Student: The target is the plant transcriptional corepressor LEUNIG: MQGHAKDIQSVCWDSAGDYLASVSEDAVRIWSFTSGQDGEFVNELNCSGNKFQTCVFHPAHPSLLVIGCYESLELWDIREKNAMTFNNAHDGLIAALAASSATGKVASVSHDRLVKLWK

The starting design is an 81-residue minibinder: GLSQAERRARFREYLSQIKNPEIRRRAQLFVDFLTSDEATLDVERRGDDLVITVRRPDGTYEMTVDLADPNAEPRYRVIRN

The two are predicted to dock like this:
């Protein structure tokens, strides 16, 4: 699975294990494992401003990826070309994201010392 | 003021006025992703603009849809408390 122009910083699987997202600061690439043992490239989202840091797949919406971008979150349906951006979701670097299948929520943690919940 | 149930009913009514189905889906996702137990939804039409606002403890998130131009991209704004 190649194609990133810059170092890969993060990866995540969707809950079914069908898709893998790989994150570099300039792009998020999606790889499918539905048709075989090796990941096949599906789609990518290119950075339009803030550099990408991390991601998780949304636990309640198939194909929906939540991406941490410095202080912003991006919400990307991996079947689409563009993401929806929530600028200034935190007042500091988003250090990690977590998904909860039990609650259907995503948590973000930041250097602003806050944990936030998204549905 | 309106209850949150009434505000959601108004949102569903205004949502039907968004002619582009992709933008309609994004408006629904905007509201769903941002609306927690402590969030409040408000929807208002200002001329040809539909303004969708979600107020959260951490800030106010606004999406504006141009109802007169189905091809116009929505505009987004975040206002800190």
């Amino acid at each position: 699975m190649q194609g990133h122009a810059k170092d890969i910083q993060s990866v995540c699987w969707d809950s079914a294990g069908d898709y893998l997202a790989s994150v570099s600061e300039d792009a998020v690439r999606i790889w499918s494992f539905t048709s075989g043992q090796d990941g096949e490239f599906v789609n990518e989202l290119n950075c339009s401003g803030n550099k990408f840091q991390t991601c998780v797949f949304h636990p309640a919406h198939p194909s929906l990826l939540v991406i941490g971008c410095y202080e912003s979150l991006e919400l990307w349906d991996i079947r689409e070309k563009n993401a929806m951006t929530f600028n200034n979701a935190h007042d500091g670097l988003i250090a990690a994201l977590a998904a909860s299948s039990a609650t259907g929520k995503v948590a973000s943690v930041s250097h602003d010392r806050l944990v936030k919940l998204w549905k | 003021g309106l209850s949150q149930a009434e505000r959601r009913a108004r949102f569903r009514e205004y949502l039907s006025q968004i002619k582009n189905p992709e933008i309609r889906r994004r408006a629904q996702l905007f509201v769903d992703f941002l609306t927690s137990d402590e969030a409040t939804l408000d929807v208002e039409r200002r001329g040809d603009d539909l303004v969708i606002t979600v107020r959260r403890p951490d800030g106010t998130y606004e999406m504006t849809v141009d109802l007169a131009d189905p091809n116009a991209e929505p505009r987004y704004r975040v206002i800190r408390n």

What does the site look like?

Tutor: The target offers a hydrophobic patch on its strands, including Leu64, Val66, Leu73, Leu75, Met84, Phe86 and Trp118, bordered by charged and polar residues such as Asp77, Glu80, Asn88, Asp91 and Lys116. The binder lays its second helix across the patch, with strands and loops reaching the rim. Every structure and outcome here is computed, not measured.

Student: The starting design is our first baseline. Tag the F30V/F33W variant by its prediction: better, worse or tie.

Tutor: Worse, with no reliable placement on the target. In the baseline's helix, Phe30 rests against the target's Met84 and Phe86, while Phe33 nestles among its His58, Val66, Leu73, Leu75, Phe86 and Trp118. Tryptophan may be too bulky and valine too short, but their effects can't be separated.

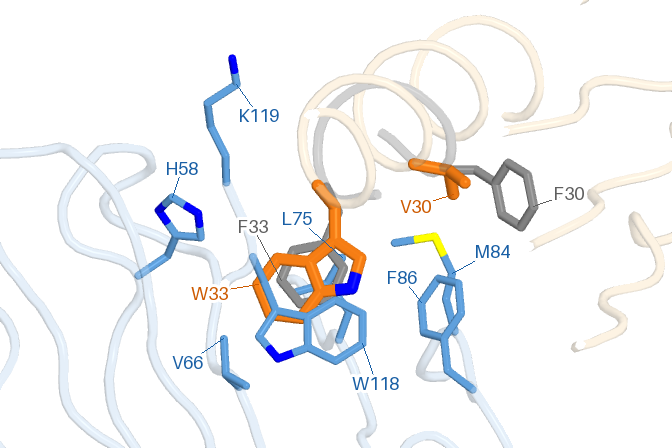
F30V/F33W near the target's Met84, Phe86 and Trp118, with old side chains gray, new ones orange and target residues blue. In every panel, a dashed line is a polar contact in that particular model; the text counts only contacts that most of the models share.

Student: Is F33L/R80M predicted to improve binding, or is it a liability?

Tutor: A large liability, again without a dependable pose. Leucine offers the pocket less surface than the ring did. The binder's Arg80, in a loop, forms a salt bridge with the target's Asp91 and hydrogen bonds to its Asn88 and His90 backbone, which methionine cannot reproduce. Either loss could matter.

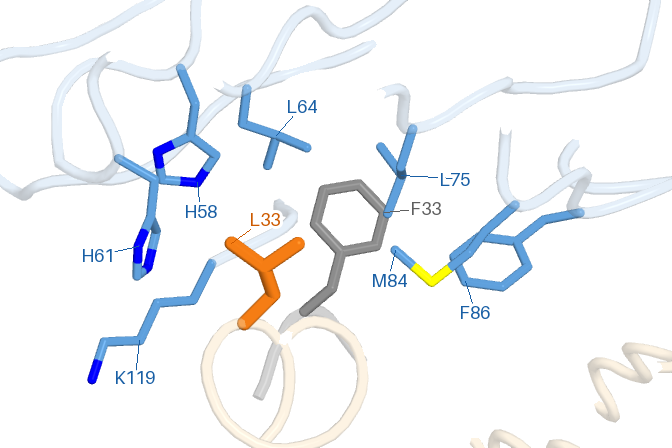
F33L among the target's His58, Leu75 and Phe86.

Student: Is the F33Y/R80Q variant predicted to be the better binder?

Tutor: No, it's predicted far worse, and its position is uncertain. Tyrosine brings a hydroxyl to largely hydrophobic surroundings, while glutamine gives up the charge that pairs with the target's Asp91. Both are plausible costs.

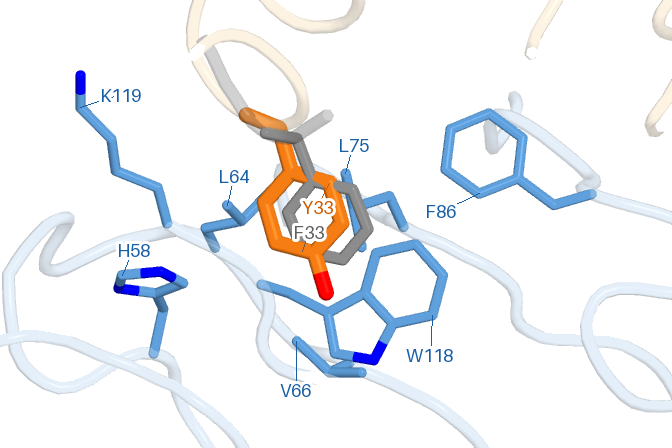
F33Y beside the target's Val66, Leu75 and Trp118.

Student: How is predicted binding affected by R26I/R80Y?

Tutor: Very negatively, and no trustworthy complex emerges. The baseline's Arg26 extends from the helix to lie against the target's Met84. Isoleucine is hydrophobic but shorter, and tyrosine at 80 can't form a salt bridge. Which matters more is unresolved.

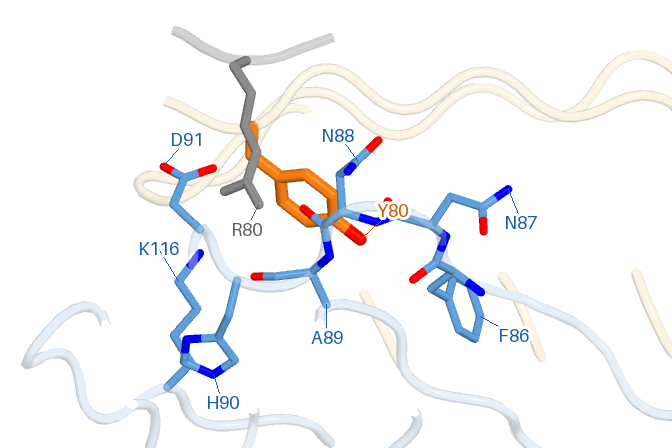
R80Y laid onto the earlier design's pose, near the target's Asn88, His90 and Asp91.

Student: Better, worse or tie in the prediction for R56E/R80Q?

Tutor: Far worse, with no settled binding mode. The binder's Arg56, on its second strand, leans on the target's Trp118 and hydrogen bonds to the Leu117 backbone. Glutamate can't donate that bond, though Arg80 goes too, so the blame isn't clear. The starting design remains the baseline.

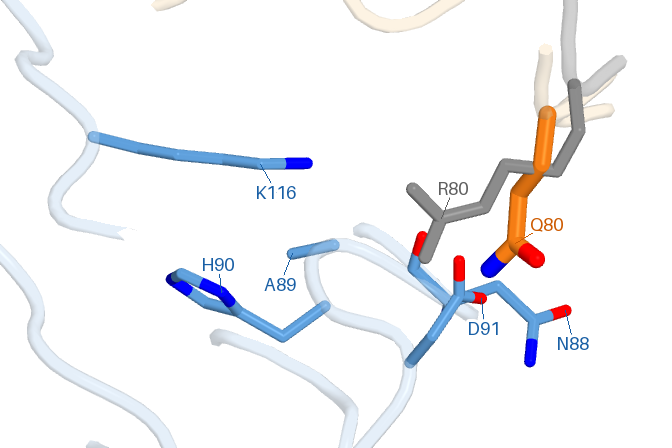
R80Q laid onto the earlier design's pose, near the target's Asn88, Asp91 and Lys116.

Student: Should we expect Y61F to improve binding or be a liability?

Tutor: It's predicted to improve binding. On the binder's third strand, Tyr61 touches the target's Trp118, whereas Phe61 meets its Phe86. Only a hydroxyl is removed, which suggests that a plain ring settles better into this aromatic patch. This variant becomes the baseline.

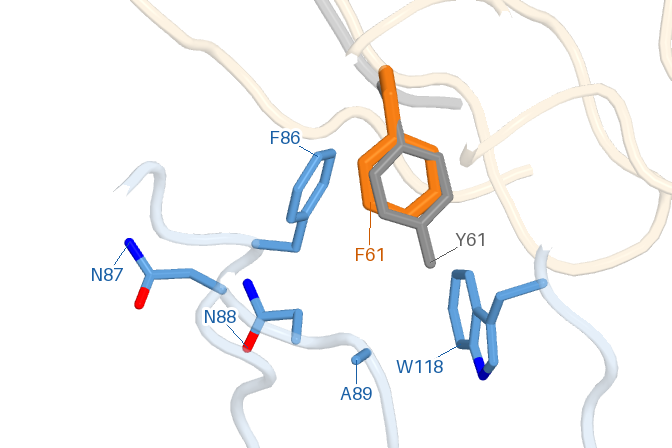
Y61F near the target's Phe86, Ala89 and Trp118.

Student: Does E22R/V78S come out as the better predicted binder?

Tutor: Yes, predicted better. The helix's Glu22 sits near the like-charged Glu80 of the target, and arginine turns that repulsion into a salt bridge, although the binder's Arg25 loses its own bridge there. In the binder's loop, Val78 only grazes the target's Asn87 and Asn88, while serine hydrogen bonds to both. The binder's Arg80 also gains a salt bridge to the target's Glu71. Both replacements make chemical sense, neither is isolated, and both carry forward.

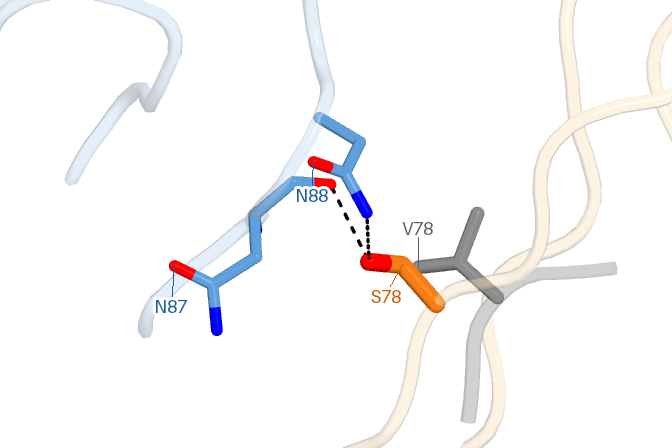
V78S beside the target's Asn87 and Asn88.

Student: What does L34P/T35S do to predicted binding?

Tutor: It affects it positively, and both join the baseline. In the loop after the helix, proline keeps leucine's contacts with the target's Phe86 and Trp118, and serine, like threonine, just brushes its Lys119. Those contacts don't explain the gain. Proline may stiffen the loop, and new contacts appear elsewhere: the binder's Asp58 gains a backbone hydrogen bond to the target's Lys116, its Met63 reaches Met84, and its Glu73 hydrogen bonds to Asn82.

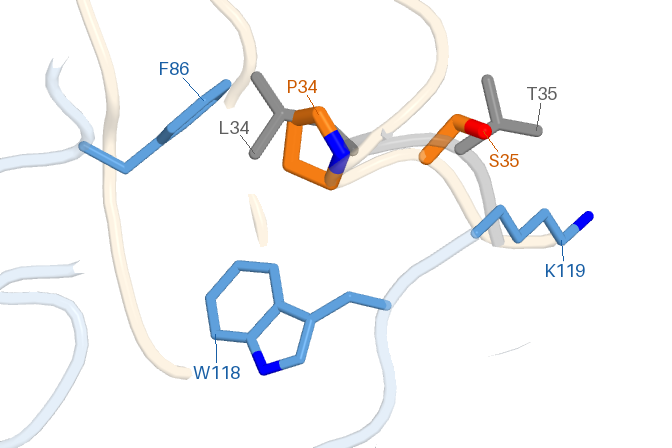
L34P/T35S near the target's Phe86, Trp118 and Lys119.

Student: Tag S78D as a predicted better, worse or tie.

Tutor: Tie. Like serine, aspartate lies against the target's Asn87 and hydrogen bonds to its Asn88. Either small polar side chain seems to serve, and the baseline keeps serine.

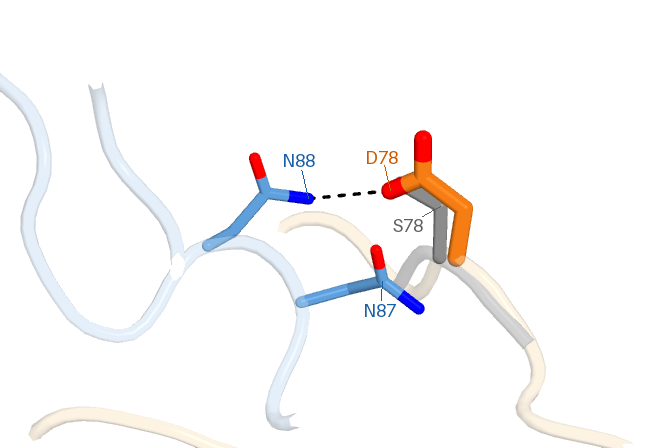
S78D beside the target's Asn87 and Asn88.

Student: Is R22F/D58K a predicted improvement or a liability?

Tutor: A large liability. Phenylalanine still touches the target's Glu80 but has no charge to pair with it. The binder's loop residue Asp58 forms a salt bridge and a backbone hydrogen bond with the target's Lys116; lysine loses both and merely skims Leu114. The nearby bond from the binder's Arg56 to the target's Leu117 goes too. Losing both charge pairings probably explains much of the drop.

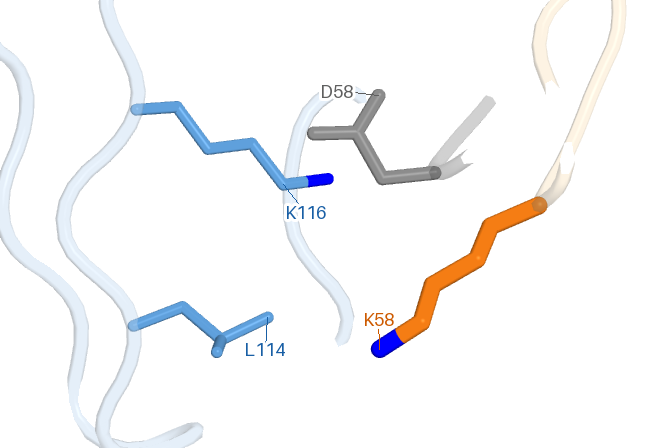
D58K near the target's Leu114 and Lys116.

Student: Is the E73R variant predicted to bind better?

Tutor: No, predicted worse. Glu73, in a binder loop, hydrogen bonds to the target's Asn82, while arginine touches it without bonding. Backbone bonds to the target's Lys116 and Asn87 also disappear, so the cost may include a shift in how the binder sits.

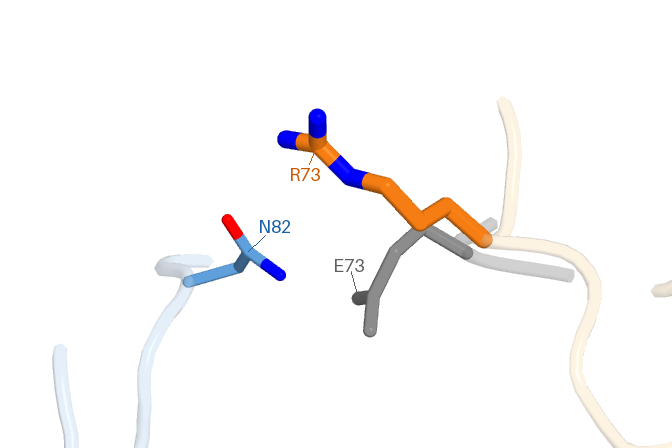
E73R next to the target's Asn82.

Student: How is binding expected to respond to S36R/F61I?

Tutor: Very negatively. In this baseline, Phe61 spans the target's Phe86, Ala89 and Trp118, and isoleucine reaches only Phe86. The binder's loop residue Ser36 hardly meets the target, but arginine brings a positive charge close to its Lys116. The binder's Arg56 also lets go of the target's Leu117 and Trp118. Poorer filling and repulsion may both contribute.

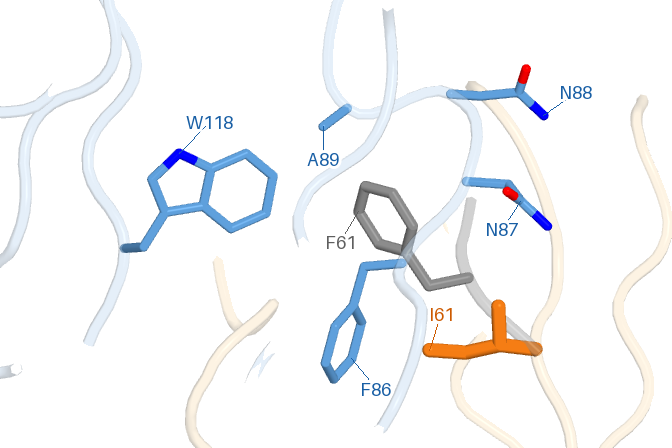
F61I near the target's Phe86, Ala89 and Trp118.

Student: Which tag does the prediction give F30I: better, worse or tie?

Tutor: Worse. The binder's Phe30 now touches only the target's Phe86, and isoleucine touches Met84 as well, so local contacts alone don't explain it. Elsewhere, hydrogen bonds to the target's Lys116 and Asn82 vanish, as does the binder's Met63 contact with Met84. The ring may help seat the helix so that those can form.

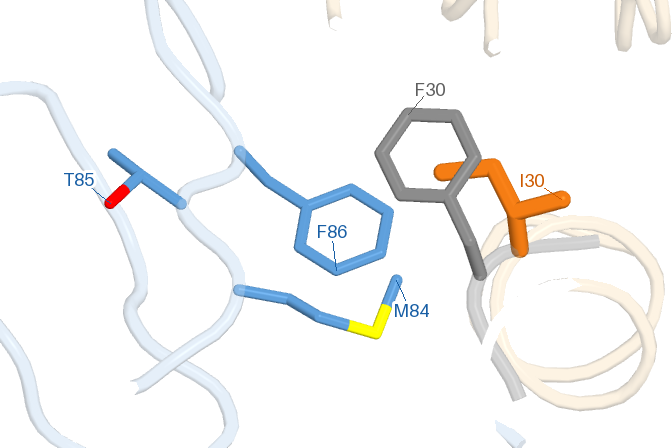
F30I beside the target's Met84 and Phe86.

Student: Does Y76P/R80L improve predicted binding, or is it a liability?

Tutor: It's a liability. Tyr76, on the binder's fourth strand, lies over the target's Met84 and Thr85 and makes a backbone hydrogen bond with its Asn87. Proline lacks a backbone NH, suits strands poorly and holds no lasting contact. Leucine at 80 also disengages, giving up the target's Glu71, Asn88 and Asp91. Their shares of the loss are unknown.

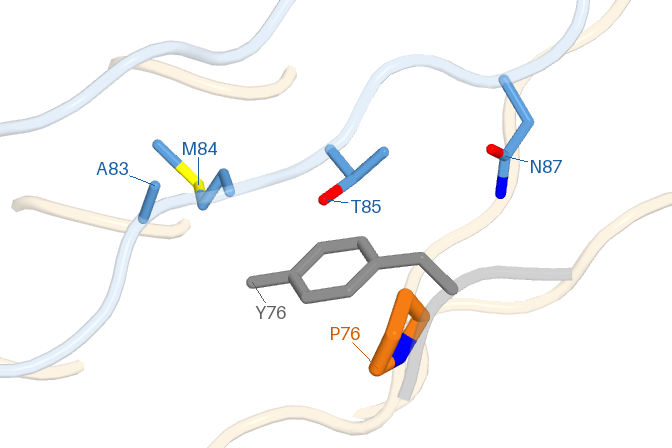
Y76P near the target's Met84, Thr85 and Asn87.

Student: Is R80K predicted to be the better binder?

Tutor: No, predicted comparable, so arginine stays. Lysine loses the salt bridges to the target's Glu71 and Asp91 and only grazes its Asn88. Those bridges therefore look dispensable in this baseline. Positive charge near the acids may be enough, but every uncharged replacement at 80 comes with another edit, so that remains a guess.

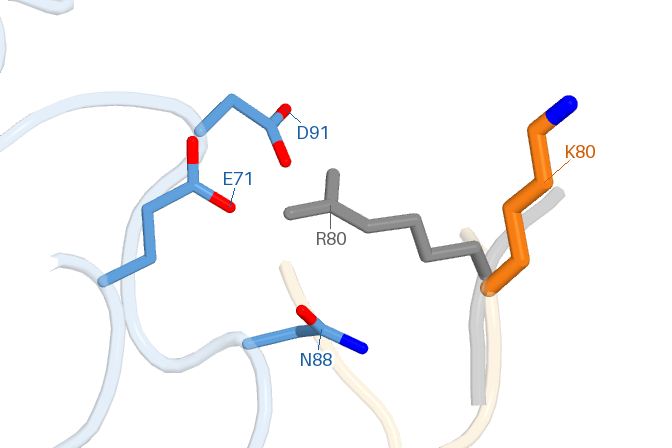
R80K near the target's Glu71, Asn88 and Asp91.

Student: How does F30A/Y76T affect modelled binding?

Tutor: Negatively. Alanine touches the target's Met84 but abandons its Phe86. Threonine suits a strand, yet keeps none of tyrosine's steady contacts with the target's Met84, Thr85 and Asn87. Removing both rings probably leaves this part of the interface underfilled.

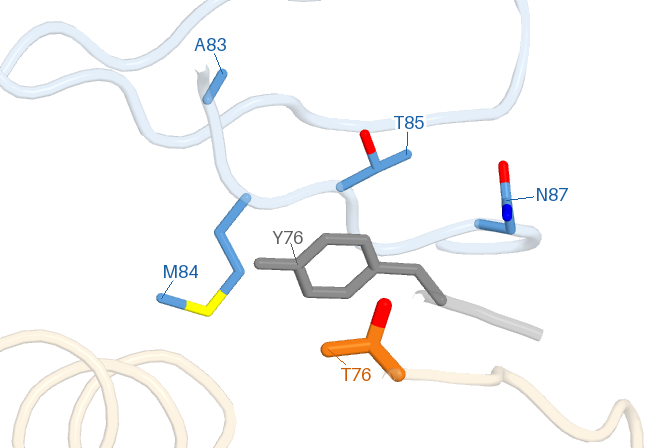
Y76T near the target's Met84, Thr85 and Asn87.

Student: Which design is best overall?

Tutor: The one carrying E22R/L34P/T35S/Y61F/V78S. It's predicted to be far better than the start, with a confidently modelled interface.

Its sequence is: GLSQAERRARFREYLSQIKNPRIRRRAQLFVDFPSSDEATLDVERRGDDLVITVRRPDGTFEMTVDLADPNAEPRYRSIRN

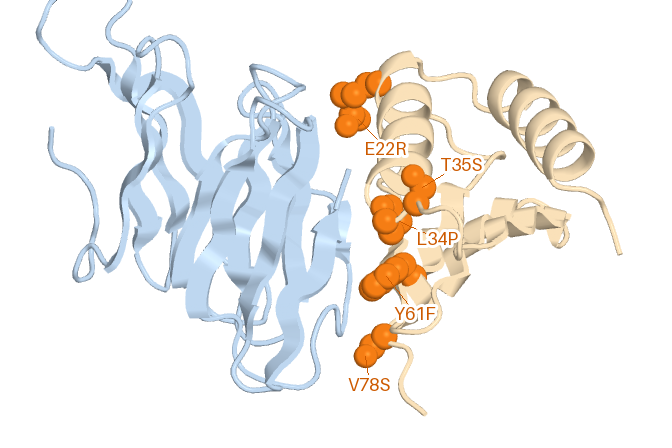
The whole final complex, with the target pale blue, the binder pale orange and side chains that differ from the start as orange spheres.

Student: So what does this target want from a binder?

Tutor: The predictions favor an aromatic core against the target's hydrophobic patch. Keep phenylalanine at binder positions 30 and 61, where single replacements support it, and at 33, which fills the pocket but is only tested in pairs. Tyr76 covers the target's Met84 and Thr85, and Pro34, introduced with Ser35, fits against its Phe86 and Trp118.

At the rim, they favor matched charges and hydrogen bonds: the binder's Arg22 facing the target's Glu80, Asp58 facing Lys116, Arg56 reaching the Leu117 backbone and Glu73 meeting Asn82. Binder position 78 takes serine or aspartate, and 80 takes arginine or lysine.

They argue against shrinking the aromatic side chains, keeping a hydroxyl on the ring at 61, placing arginine at 73 and bringing positive charge toward the target's Lys116, though that last warning rests on paired replacements.